Q: What surface does this minibinder cover on its target, a PAS domain S-box protein from a Betaproteobacteria bacterium?

Target sequence: MAEPRTTWLLATVNAVRDTMIRRLEERALDPEVERDVQLALEEIETMWEELAGQAQLLELEHARYRDFFEHAPDAYAVTDEGCNVREANLAFAELLGVVRADLLGKPLARFVAEPERVALLSNLMRAVEDATGPLTWRSRLLCPSGKAIEGIFSVRAIPLHKSGVAGLCWLFRAD

Starting binder: SLEARLRLAKKFLKTASKQLDRFIKRKAETGDDALDEKIEDAKINQGAFIKYVRQLKAAIKAANQ

Predicted complex (target, then binder):
């Protein structure tokens, strides 16, 4: 897989630095100009090291979250407010007998037994309207195979730090 | 409130309906059979919102009696 955004930034900074160094060497410049350019290159290198360090810490934290979510023993999914699946962990995919890719971008209602779909949306809207706590109810998942799985859904809105709802977190515990 | 829930539900029903229409139009333009599943999924989502909106309207009418 291609390297993350941090790798692209590193390559870009290094290319600019190399170009500047080569131009300095070609011109045999006034010592005062050479010193000023060298100081600027040192400042750029320092800024780059700080940015690269911050990006690495963020990437490590993101990877830790992704591993924790992906391998959680309970079936978790995240949807937008329109009930479209943004994320689903391994347990959710395994429960439905599909790969993760088959869940993404689809409405969660697709995987819920038809008689249960209105309750799903009712609880979604309640969670969006009033983000105070998890809502829990009995429901049935519908696997693409046609098999129904009885269990308990829980849903909680994920608040935005500014305002509104970033999405909804869903848990399903099979009986 | 029931009225706030209805307003939000109508917003998402409108979005779901537009998504269904876009997939139907794209299928007509391209003939791409992969869009059949997307159309079916979008119909499921739209249908669920239609039923929910209907139930909310009935609940509001009952509460106003």
């Amino acid at each position: 897989m291609a390297e993350p955004r941090t790798t692209w930034l590193l390559a870009t900074v290094n290319a600019v630095r190399d170009t500047m160094i080569r131009r300095l060497e070609e011109r045999a410049l006034d010592p005062e100009v050479e010193r000023d350019v060298q100081l600027a290159l040192e400042e750029i290198e320092t800024m780059w090291e700080e940015l690269a360090g911050q990006a690495q810490l963020l990437e490590l934290e993101h990877a830790r979250y992704r591993d924790f979510f992906e391998h959680a023993p309970d079936a978790y999914a995240v949807t937008d407010e329109g009930c479209n699946v943004r994320e689903a962990n391994l347990a959710f995919a395994e429960l439905l007998g599909v790969v993760r890719a088959d869940l993404l971008g689809k409405p969660l209602a697709r995987f819920v037994a038809e008689p249960e779909r209105v309750a799903l949306l009712s609880n979604l809207m309640r969670a969006v309207e009033d983000a105070t706590g998890p809502l829990t109810w009995r429901s049935r998942l519908l696997c693409p195979s046609g098999k129904a799985i009885e269990g308990i859904f829980s849903v909680r809105a994920i608040p935005l730090h500014k305002s509104g709802v970033a999405g909804l977190c869903w848990l399903f515990r099979a009986d | 409130s029931l009225e706030a829930r209805l307003r939000l539900a109508k917003k998402f029903l409108k979005t779901a309906s537009k998504q269904l229409d876009r997939f139907i139009k794209r299928k007509a333009e391209t003939g791409d059979d992969a869009l059949d599943e997307k159309i079916e999924d979008a119909k499921i989502n739209q249908g669920a919102f239609i039923k929910y909106v209907r139930q909310l309207k009935a609940a509001i009418k009952a509460a106003n009696q």

A: Its two helices cover a mostly helical patch and the neighboring loops. The target's V118, L121 and M125 form a nonpolar stretch, bordered by the charged K106, R110, E114 and E129 and by a loop carrying E81 and G82. All structures and binding changes here are computational predictions, unconfirmed by measurement.

Q: What does E37->W do, in the binder's second helix?

A: It gives a predicted loss. E37 forms a salt bridge with the target's K106, whereas tryptophan only rests against that lysine. The missing charge or the added bulk could be responsible.

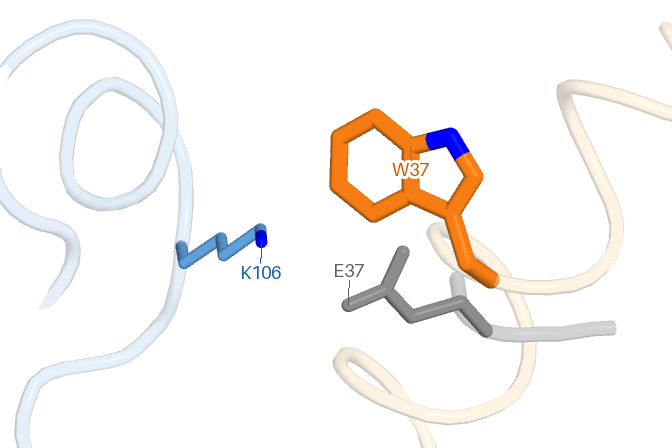
E37->W beside the target's K106, with the old side chain gray, the new one orange and target residues blue. Throughout, dashed lines are the polar contacts of just the one model drawn; the description keeps to bonds found in a majority of the models.

Q: And K51->N, farther along that helix?

A: The variant scores level with the parent sequence. K51 pairs with the target's E114 and lies against V118, while the shorter, neutral asparagine only grazes V118. That salt bridge appears dispensable.

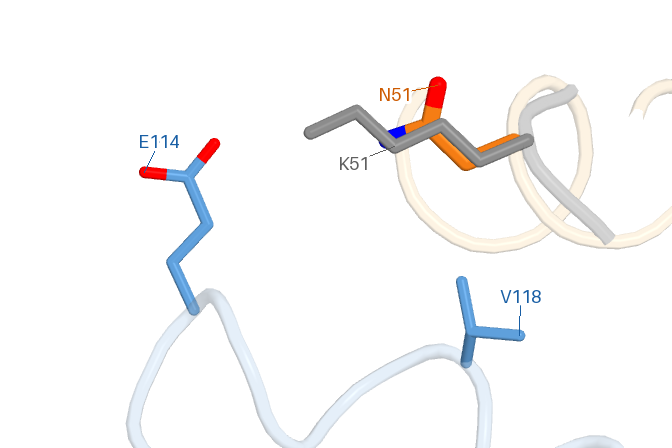
K51->N with the target's E114 and V118.

Q: How does L8->I fare in the first helix?

A: The calculation is indifferent to it. Leucine touches the target's M125 and V128, and isoleucine keeps only M125, which suggests that reaching V128 matters little.

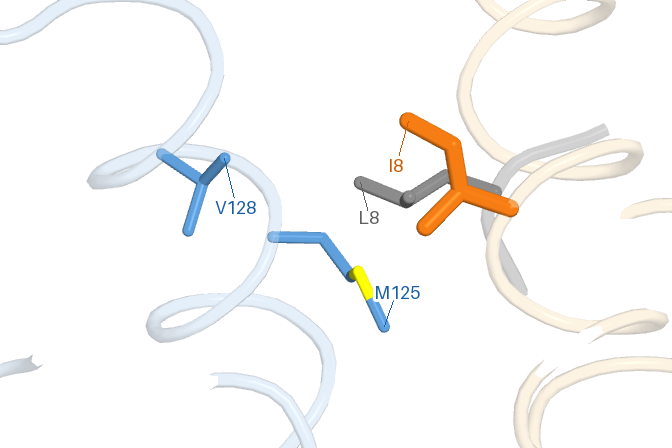
L8->I with the target's M125 and V128.

Q: What about N45->Y, in the second helix?

A: It brings a large predicted loss. Asparagine sits against the target's P107. Tyrosine keeps that contact, reaches C83 and hydrogen-bonds to the backbone of G82 and C83. Elsewhere, the binder's E37 gains contact with R110, and its R5 fits less closely against E129. The added contacts do not explain the loss, though the large ring may be hard to accommodate.

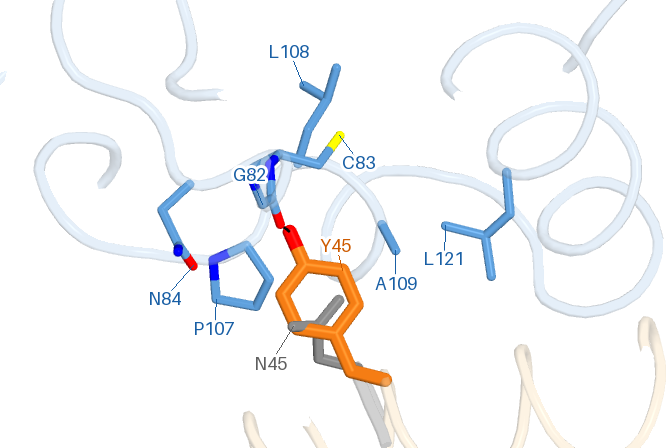
N45->Y amid target residues including G82, C83 and P107.

Q: What happens with F49->E, a turn away?

A: It is expected to reduce affinity. Phenylalanine covers the target's L121 and M125, but glutamate touches only L121. The binder also loses its R5 salt bridge to E129 and its Y52 contact with L121. A carboxylate probably suits this nonpolar surface poorly, since it gives up water without finding a countercharge.

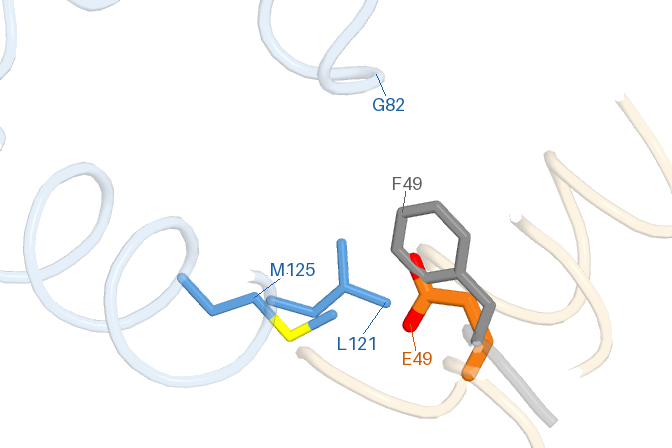
F49->E with the target's G82, L121 and M125.

Q: And Q55->M, later in the second helix?

A: Predicted binding is essentially unchanged. Both side chains merely brush the target's V118, and the binder's K51 loses its contact with that valine. Methionine seems to find little surface to bury here.

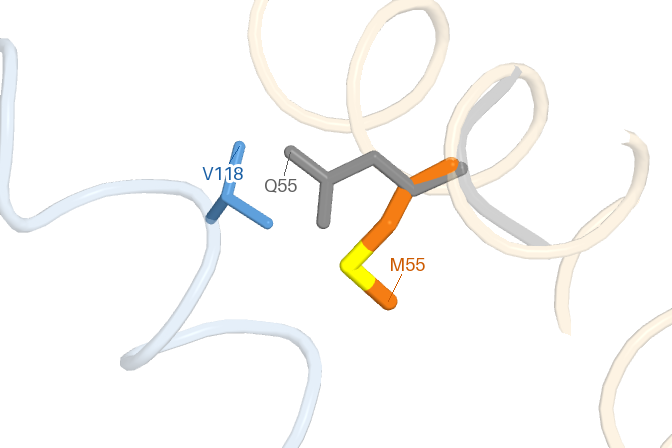
Q55->M near the target's V118.

Q: How does E37->D compare?

A: It scores alongside the parent sequence. Aspartate keeps the negative charge but is shorter, and it trades the salt bridge to the target's K106 for no lasting contact. That bridge apparently contributes little.

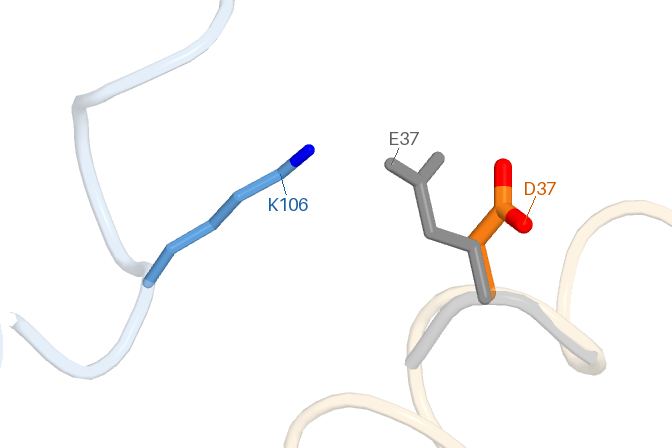
E37->D near the target's K106.

Q: And E37->Q?

A: There is no predicted gain or loss. Neutral glutamine gives up the K106 bridge and just skims the target's R110, while the binder's F49 picks up G82. With the charge also dispensable, tryptophan's loss more likely reflects its bulk or nonpolar character.

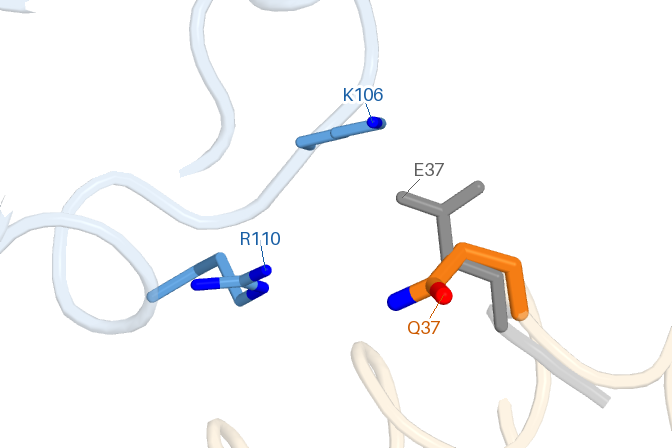
E37->Q with the target's K106 and R110.

Q: What does Y52->Q do, in the same helix?

A: It scores far below the parent sequence. Tyrosine spans the target's V118, L121, S122 and M125, while glutamine retains only S122 and M125. New contacts from the binder's A9 to M125 and F12 to L124 do not compensate. The broad ring probably matters because it shields the nonpolar V118 and L121.

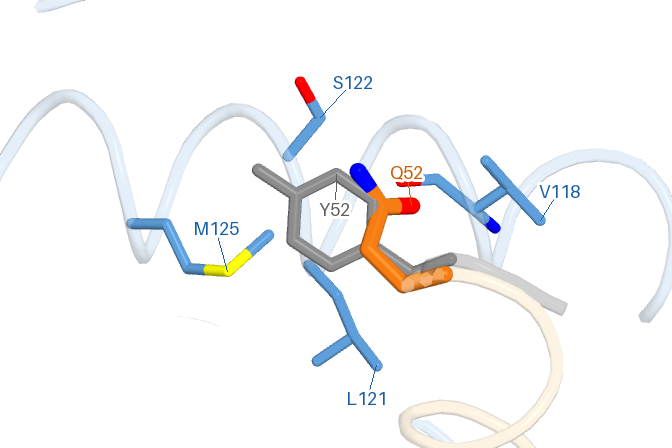
Y52->Q with the target's V118, L121, S122 and M125.

Q: What about A48->F, one turn earlier?

A: The calculation strongly disfavors it. Alanine's methyl group sits against the target's L121. Phenylalanine cannot be placed reliably, so its contacts are unknown, but a lack of room is a plausible cause.

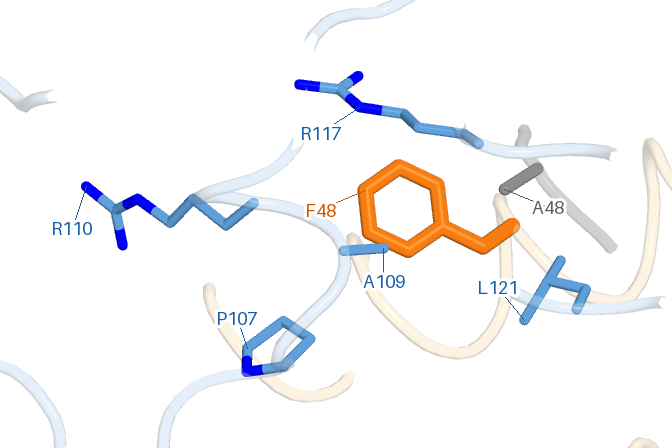
A48->F near target residues including A109, R117 and L121.

Q: And I44->M, another turn back?

A: This change is expected to reduce affinity. Isoleucine nestles against the target's A109, R110 and R117, and methionine exchanges R117 for P107. The binder's F12 gains L124 and V128, while R5 loosens against E129. A compact, branched side chain may fit better than a long, flexible one.

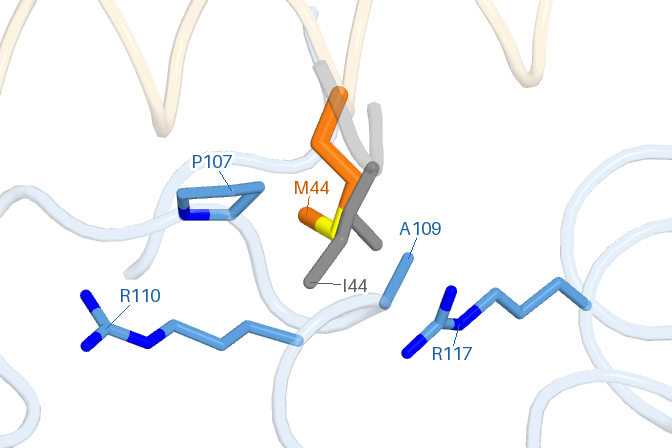
I44->M with the target's P107, A109, R110 and R117.

Q: How does F12->H fare, in the first helix?

A: It gives a large predicted gain and is carried into the parent sequence. Histidine keeps phenylalanine's contacts with the target's E81, G82 and M125 and adds a hydrogen bond to the E81 backbone. The binder's F49 also reaches G82. The likely advantage is a ring that still lies against the loop while satisfying a polar backbone group, which phenylalanine's ring cannot do.

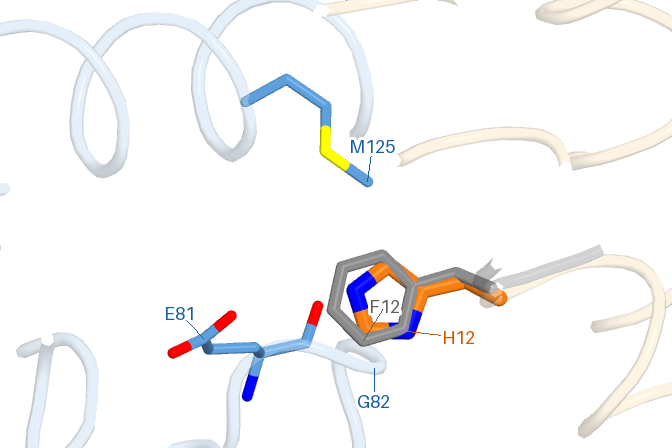
F12->H with the target's E81, G82 and M125.

Q: What does I44->M do with H12 present?

A: It scores far below the new parent sequence. Methionine now keeps the target's A109, R110 and R117 and adds P107. However, the binder's H12 loses its hydrogen bond to E81, and both H12 and F49 lose G82. Since methionine is disfavored with or without the R117 contact, its shape may be disturbing how the binder sits.

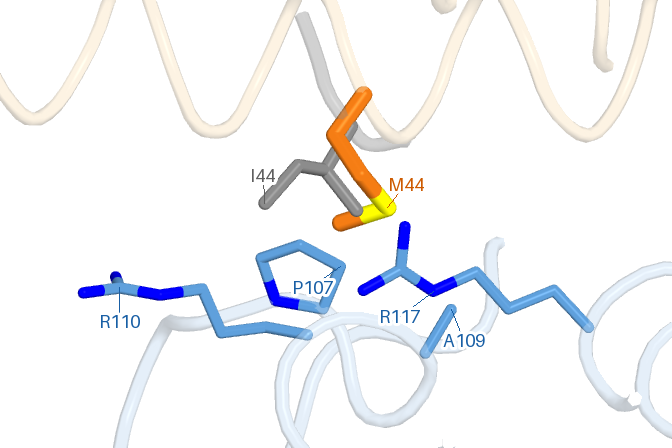
I44->M in the H12 binder, with the target's P107, A109, R110 and R117.

Q: And A48->M?

A: The predicted loss is large. In this parent sequence, alanine only lightly meets the target's R117, V118 and L121. Methionine presses against C83, A109, R117 and L121, but the binder's H12 loses G82 and its E81 hydrogen bond, and Y52 loses V118. Together with the phenylalanine variant, this suggests that bulk here keeps the helix from settling closely.

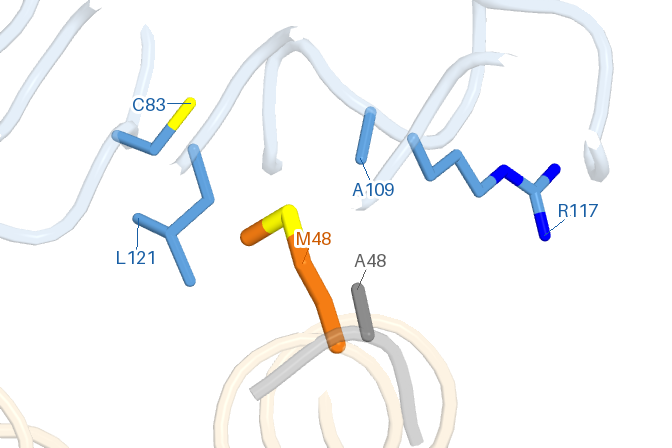
A48->M with the target's C83, A109, R117 and L121.

Q: What happens with F49->W?

A: The calculation favors it, and it joins H12 in the parent sequence. Tryptophan touches the target's G82, L121 and M125, just as phenylalanine does, while the binder's H12 loses M125. The contacts alone do not explain the gain. A larger ring may cover this nonpolar surface more fully, which would also fit the loss with glutamate.

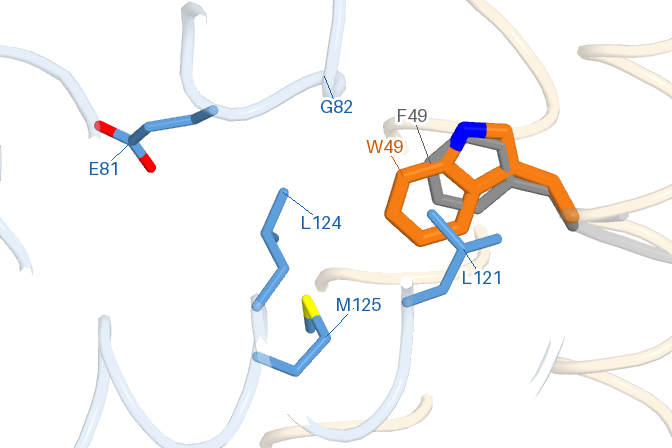
F49->W amid target residues including G82, L121 and M125.

Q: And Q55->I?

A: It scores about the same as the parent sequence and is not kept. Isoleucine makes firmer contact with the target's V118 than glutamine does, but as with methionine, nonpolar character here seems to add little.

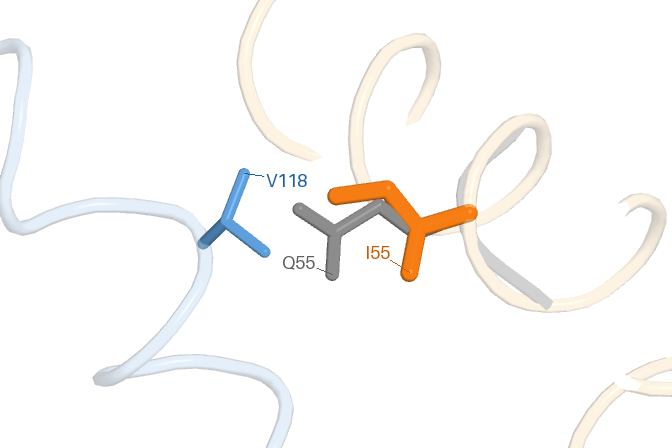
Q55->I beside the target's V118.

Q: Which design comes out best overall?

A: The one carrying F12->H and F49->W. It scores far above the starting binder, and its interface is predicted with confidence.

Final binder: SLEARLRLAKKHLKTASKQLDRFIKRKAETGDDALDEKIEDAKINQGAWIKYVRQLKAAIKAANQ

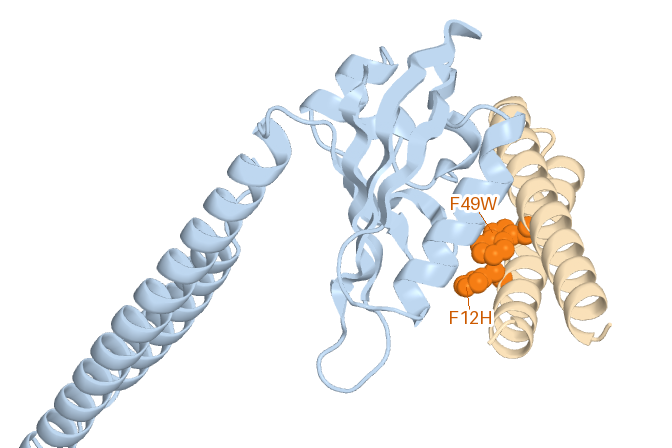
The final complex, with the target pale blue, the binder pale orange and the changed side chains H12 and W49 as orange spheres.

Q: What does this target want from a binder?

A: The predictions favor large aromatic side chains over the target's nonpolar stretch: tryptophan at binder position 49 against L121 and M125, and tyrosine at 52 reaching across to V118. At 12 they favor histidine, a ring able to hydrogen-bond to the target's E81 backbone. They also prefer to keep the binder's branched I44, modest N45 and small A48.

Binder positions 8, 51 and 55 tolerate the changes tried, and the salt bridges from 37 and 51 each appear optional. The calculation disfavors glutamate at 49, glutamine at 52, tryptophan at 37, methionine at 44 and bulky side chains at 45 or 48, even where these add contacts.